# Nanobody variants against a Pseudomonas HEAT repeat domain-containing protein

Target sequence: MFIKFDKFIEMFADKEYSSDYWSDVAIIRAYEMLDGFSDADWLELLAVVDSKSDFWVLRLCETLGDPDERALVVLLKVTSRHGNRAIYVALESIRSMISLGLDVSAYADEINAATERARQTTGKVSLLSTFQ

Starting nanobody, numbered sequentially along the chain: DVQLVESGGGLVQPGGSLRLSCAASGFTLSTYESGWFRQAPGKEREFIGAIPSFADRTFYAVSVKGRFTISRDNSKNTLYLQMNSLRPEDTAVYYCAAVILMSVSGRSLWYWGQGTLVTVSS

Co-folded model of the target and the binder:
Amino acid sequence: MFIKFDKFIEMFADKEYSSDYWSDVAIIRAYEMLDGFSDADWLELLAVVDSKSDFWVLRLCETLGDPDERALVVLLKVTSRHGNRAIYVALESIRSMISLGLDVSAYADEINAATERARQTTGKVSLLSTFQ
Amino acid sequence: DVQLVESGGGLVQPGGSLRLSCAASGFTLSTYESGWFRQAPGKEREFIGAIPSFADRTFYAVSVKGRFTISRDNSKNTLYLQMNSLRPEDTAVYYCAAVILMSVSGRSLWYWGQGTLVTVSS
């Protein structure tokens, strides 16, 4: 499943695509693919995410809002390895998981570190206050 | 040459403990995502757990959580699986695996050890 998901996200990792089409239509297909991920697919995603472009990673983060510890681990890797916009979008996805009931207490240090990295940018926003 | 070699399998009674080792060569284990899988006779390969490259946090399949522990000794380039409170349904061939990112193609490659047999039987 991972290879199909990877190619699908790559189609929308170009800044020329409309965000409305992605958010209204294409992302539903991405959710269906994630629903079919095995543990091996999640491990492969975790292994390759560092090699992906910022736009690829932004699309990924938009798909990872449902409570899942494997998805949380991927998002935390994104917050430690990618640029400031990816950190914000990854934290938004983590916030969505928390609001849907994911217990993140075991990852408090990692989340706090990611929040501090985001706070050190010119784009400090109410997003950061949600994790406090 | 990338190689993973498991050891430590054997016969153990229910409720017993066993420690498996996976020696890696040809790559640095801590740089890549690695973990343990098992395959019981007539069953599909089952994920046991993994240790991410970027953190010390391991995650486990529900069937083994609380009984099995994965650890990594970077100085020995070795992955471990400590198995406690063993049950007959834990009988399987145990494999370690690593996912290595190919820098040129951007493809991931799965490397597997040969497996080590664990039999839990009275």

All structures and binding effects here are model predictions, and experiments might show otherwise.

## S53K/W110I

With S53K/W110I, the binder is expected to bind less tightly than the starting design. Binder S53 originally grazes target K77 and R81, while W110 in CDR3 rests against target A40 and L43. The mutant cannot be placed reliably. Charge repulsion at the new lysine or loss of the aromatic ring could be responsible, and the start remains the running best.

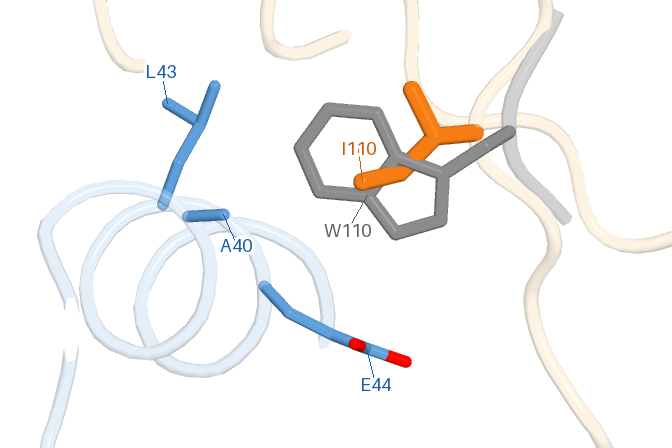
W110I laid onto the earlier pose, with the old side chain gray, the new one orange and target A40, L43 and E44 blue. Dashes in these pictures mark polar contacts in a single prediction; the discussion ignores those that don't recur across predictions.

## R57I

After R57I, the binder shows a large predicted gain in affinity. In CDR2, R57 forms a salt bridge with target E110, hydrogen-bonds to the backbone of target A106 and contacts target Y107. Isoleucine gives up the polar bonds and sits against target V73, Y107 and E110, suggesting that this patch prefers compact nonpolar packing. Target L43 also trades contacts with binder E33 and V99 for binder F37 and F47. R57I is carried forward.

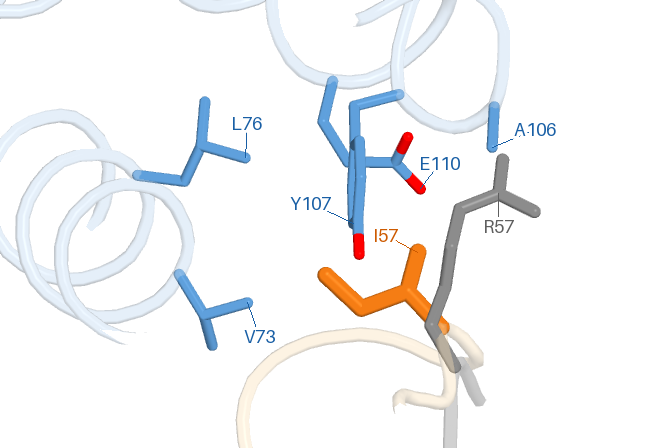
R57I among target V73, L76, A106, Y107 and E110.

## F59S/L101S

Following F59S/L101S, the modelled complex is about as stable as the running best. Binder position 59 loses target E69, R70 and V73, while binder position 101 keeps target V48 but loses S51. Binder V99 regains target L43, and binder I57 leaves target V73. The contacts do not explain why these losses cost so little. Neither substitution is kept.

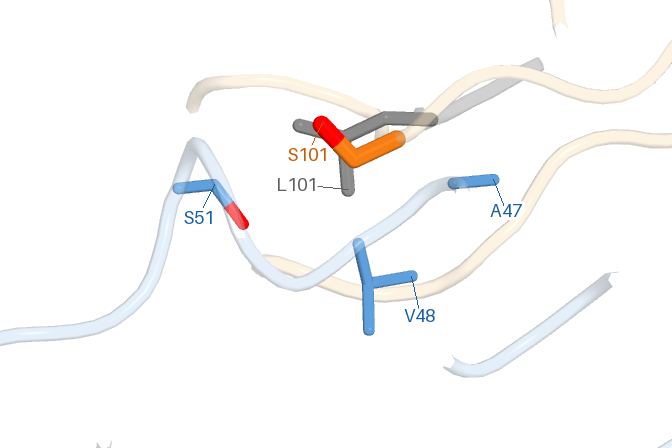
L101S beside target A47, V48 and S51.

## S53W

If S53W is engineered into this binder, the target is predicted to find it a much looser partner. The small CDR2 serine only brushes target K77 and R81, and tryptophan yields no dependable bound arrangement. There may be too little room for its ring system. Serine stays.

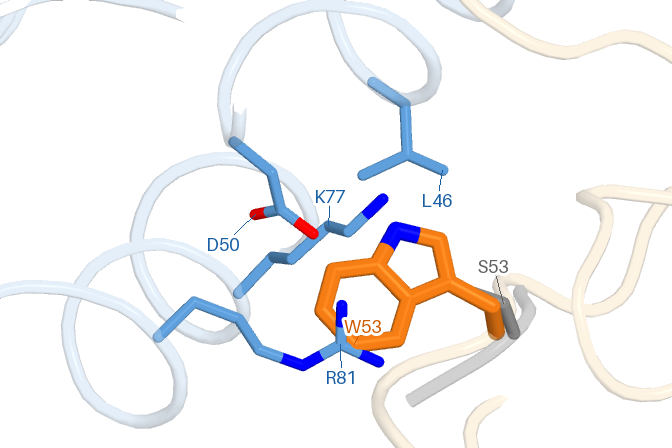
S53W laid onto the earlier pose, near target L46, D50, K77 and R81.

## S108V

S108V is flagged by the prediction as probably tighter than the running best. Serine in CDR3 both touches and hydrogen-bonds to target E44. Valine keeps the contact, and binder W110 now supplies a hydrogen bond to that glutamate, although binder A50 loses target L43. Valine plausibly suits the glutamate's nonpolar stem while tryptophan satisfies its polar needs. S108V is carried forward.

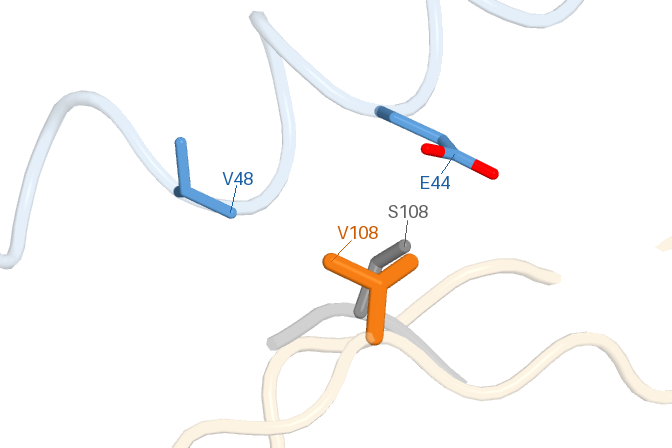
S108V beside target E44 and V48.

## F54D

Adding F54D is expected to make binding much weaker. The CDR2 phenylalanine lies across target V73, L76 and K77, whereas the aspartate mutant has no convincing placement. A short, charged side chain is probably a poor cover for this largely nonpolar helical surface. F54 stays.

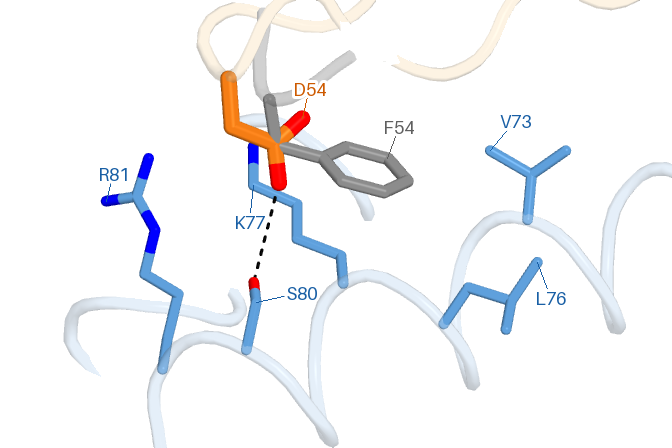
F54D with target V73, L76, K77, S80 and R81.

## V108I

With V108I, the binder is expected to bind about as tightly as the running best. Isoleucine retains valine's contact with target E44 and also reaches target F2 and V48. The extra reach brings no evident benefit, so valine stays.

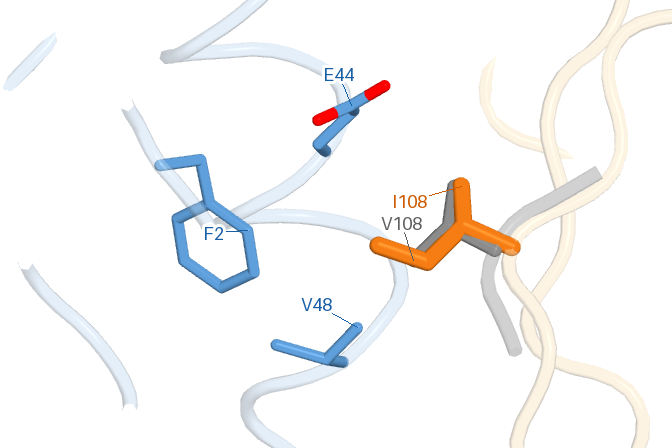
V108I beside target F2, E44 and V48.

## I100V

After I100V, computed affinity is roughly level with the running best. Both side chains at this CDR3 position only skim target A47, so the removed carbon probably contributes little to the interface. The substitution is not kept.

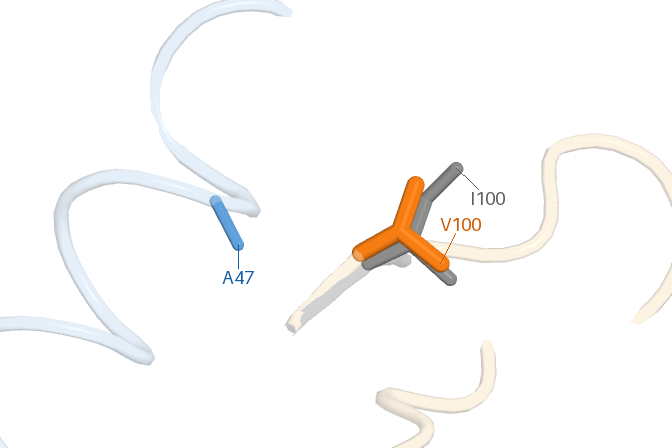
I100V next to target A47.

## V99K/I100S

Following V99K/I100S, the complex is predicted to be far less stable. Binder V99 lightly touches target L43 and A47, and binder I100 grazes the same alanine. The mutant's position on the target is uncertain. Lysine may be hard to accommodate near nonpolar residues, or the pair may disturb CDR3, but their effects cannot be separated. Both are dropped.

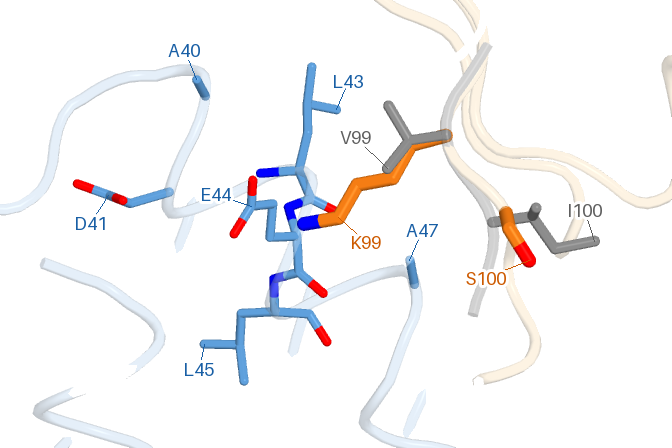
V99K/I100S laid onto the earlier pose, near target A40, L43, E44 and A47.

## F54G

If F54G is introduced, the binder becomes a much looser partner in the model. Glycine holds none of the ring's contacts with target V73, L76 and K77. Binder I57 picks up target L76, apparently without compensating. Since glycine adds no charge, losing the ring seems costly in itself, though added loop flexibility may contribute. F54 is retained.

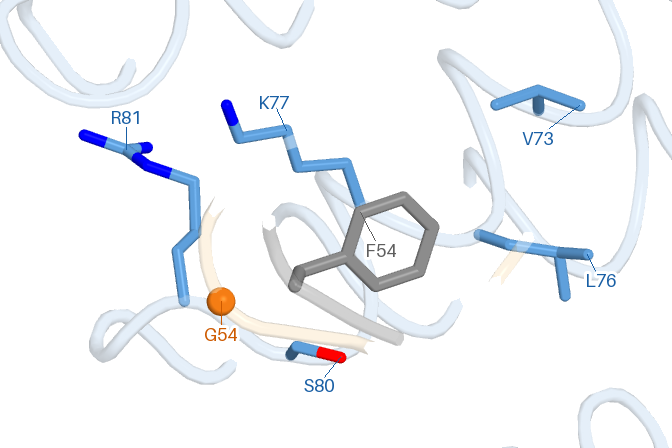
F54G with target V73, L76, K77, S80 and R81.

## S53R

S53R is flagged as probably far looser than the running best in predicted binding. In the running best, binder S53 hydrogen-bonds to target K77. Arginine reaches target D50 for a salt bridge but brings its positive charge close to that lysine. Repulsion, bulk and the lost hydrogen bond likely outweigh the new pairing. Serine stays.

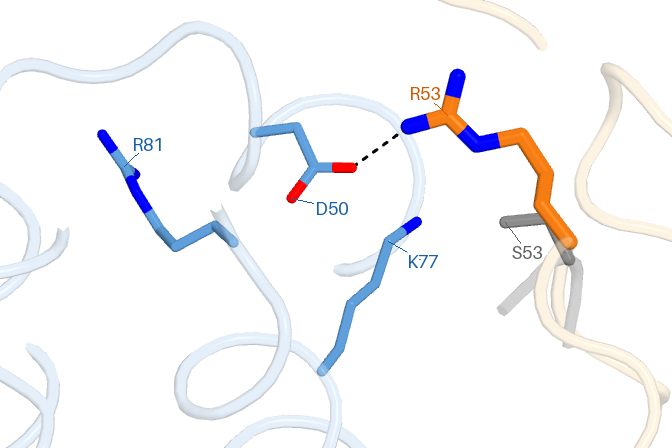
S53R among target D50, K77 and R81.

## F54E

Adding F54E should, by prediction, weaken binding greatly. No trustworthy pose emerges once the ring against target V73, L76 and K77 is replaced. Glutamate is longer than aspartate yet fares similarly, supporting a need for nonpolar coverage despite the nearby lysine. The running best is unchanged.

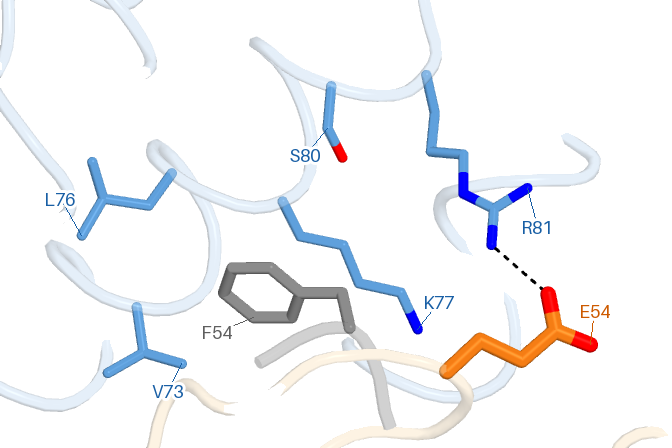
F54E with target V73, L76, K77, S80 and R81.

## P52A/V108I

With P52A/V108I, binding is expected to be about as tight as in the running best. Alanine loosens the CDR2 proline's contact with target V73, isoleucine again adds target F2 and V48, and binder A50 regains target L43. Since V108I alone is also neutral, the proline appears dispensable. This pair is not carried forward.

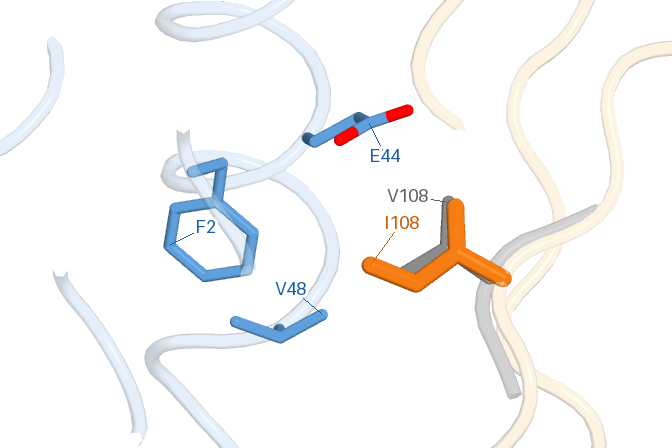
V108I in the double mutant, beside target F2, E44 and V48.

## S53D

After S53D, predicted affinity is about on a par with the running best. Aspartate replaces serine's hydrogen bond to target K77 with salt bridges to target K77 and R81, but it also approaches the negative target D50. Attraction and repulsion may roughly cancel. Serine is retained.

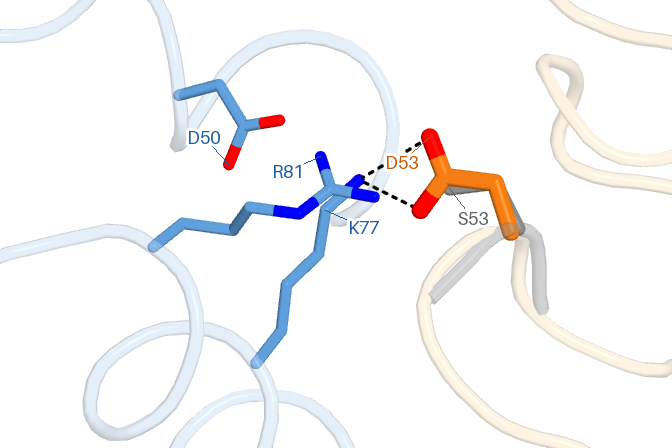
S53D among target D50, K77 and R81.

## F54P/F59Q

Following F54P/F59Q, the modelled complex is far less stable. In the running best, binder F54 covers target V73, L76 and K77, and binder F59 meets target L46, E69, R70 and V73. The mutant has no well-defined binding mode. Losing F54 could suffice, judging from its single substitutions, but glutamine's share is unknown. Both are dropped.

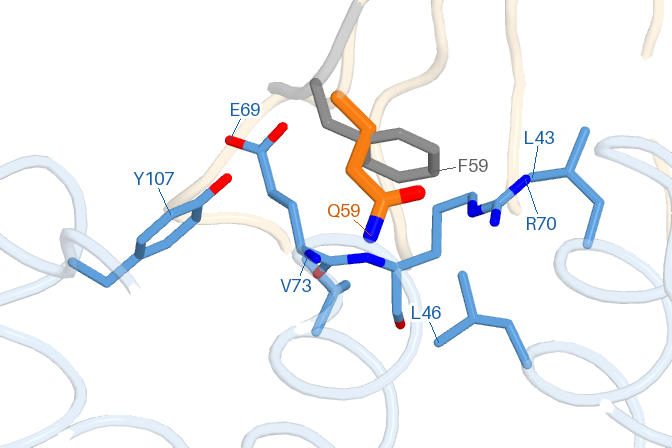
F59Q laid onto the earlier pose, near target L46, E69, R70 and V73.

## P52A/M102D

If P52A/M102D is engineered in, the target is predicted to find the binder a tighter partner. Proline's contact with target V73 gives way to light touches on target L46 and V73, and binder A50 regains target L43. Neither methionine nor aspartate at CDR3 position 102 engages the target consistently. The neutral P52A/V108I result hints that M102D matters, but it is not tested alone and the contacts do not explain the gain. Both substitutions are carried forward.

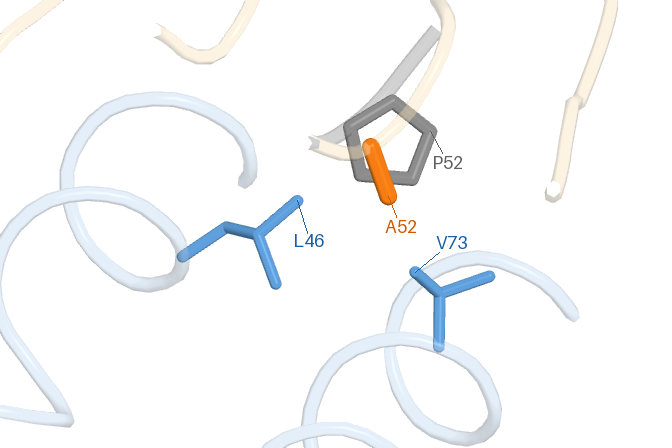
P52A beside target L46 and V73.

## F59D

The prediction flags F59D as probably much looser than the running best. Binder F59 now leans on target R70 and V73, and the aspartate mutant cannot be positioned with confidence. Serine is tolerated here in F59S/L101S, on an earlier background, so ring loss alone is an unlikely explanation. Negative charge near target E69 and the nonpolar V73 is more plausible. F59 stays.

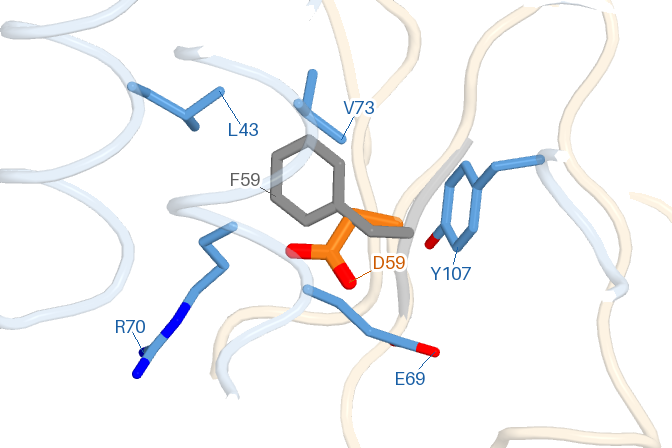
F59D laid onto the earlier pose, near target E69, R70, V73 and Y107.

## P52A/R57I/M102D/S108V

The best design overall carries these substitutions. It is predicted to bind far more tightly than the start, with a confidently modelled interface.

Final sequence: DVQLVESGGGLVQPGGSLRLSCAASGFTLSTYESGWFRQAPGKEREFIGAIASFADITFYAVSVKGRFTISRDNSKNTLYLQMNSLRPEDTAVYYCAAVILDSVSGRVLWYWGQGTLVTVSS

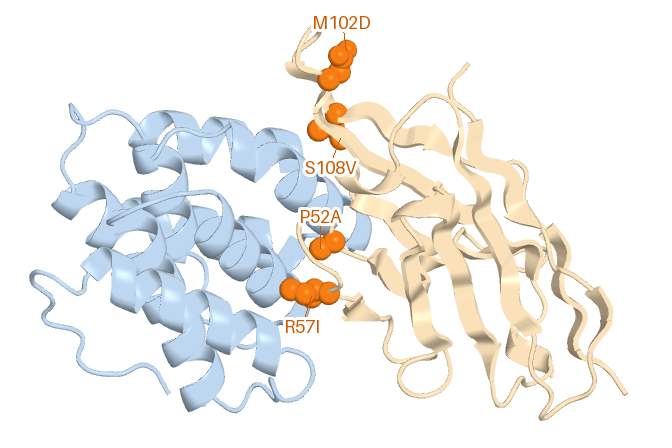
The whole final complex, with the target pale blue, the binder pale orange and the side chains that differ from the start as orange spheres.

## What the target wants from a binder

The predictions favor nonpolar CDR2 side chains around target V73: phenylalanine at binder position 54, extending to target L76 and K77, and isoleucine at 57, extending to target Y107 and E110. In CDR3, they favor valine or isoleucine at 108 against target E44, alongside a hydrogen bond from binder W110. Binder A52 and D102 are favored as a pair, for unclear reasons.

Binder F37, F47 and A50 gather around target L43, while binder E33 and K65 form salt bridges with target K77 and E69, respectively. These positions are not varied, so their preferences remain untested.

The predictions favor a small residue, serine or aspartate, at binder position 53 over a bulky or positive one. They also argue against removing the binder's ring at 54, placing aspartate at 59 or combining V99K with I100S. Extra contacts or salt bridges do not by themselves improve predicted binding, particularly when a new charge lands beside a like one.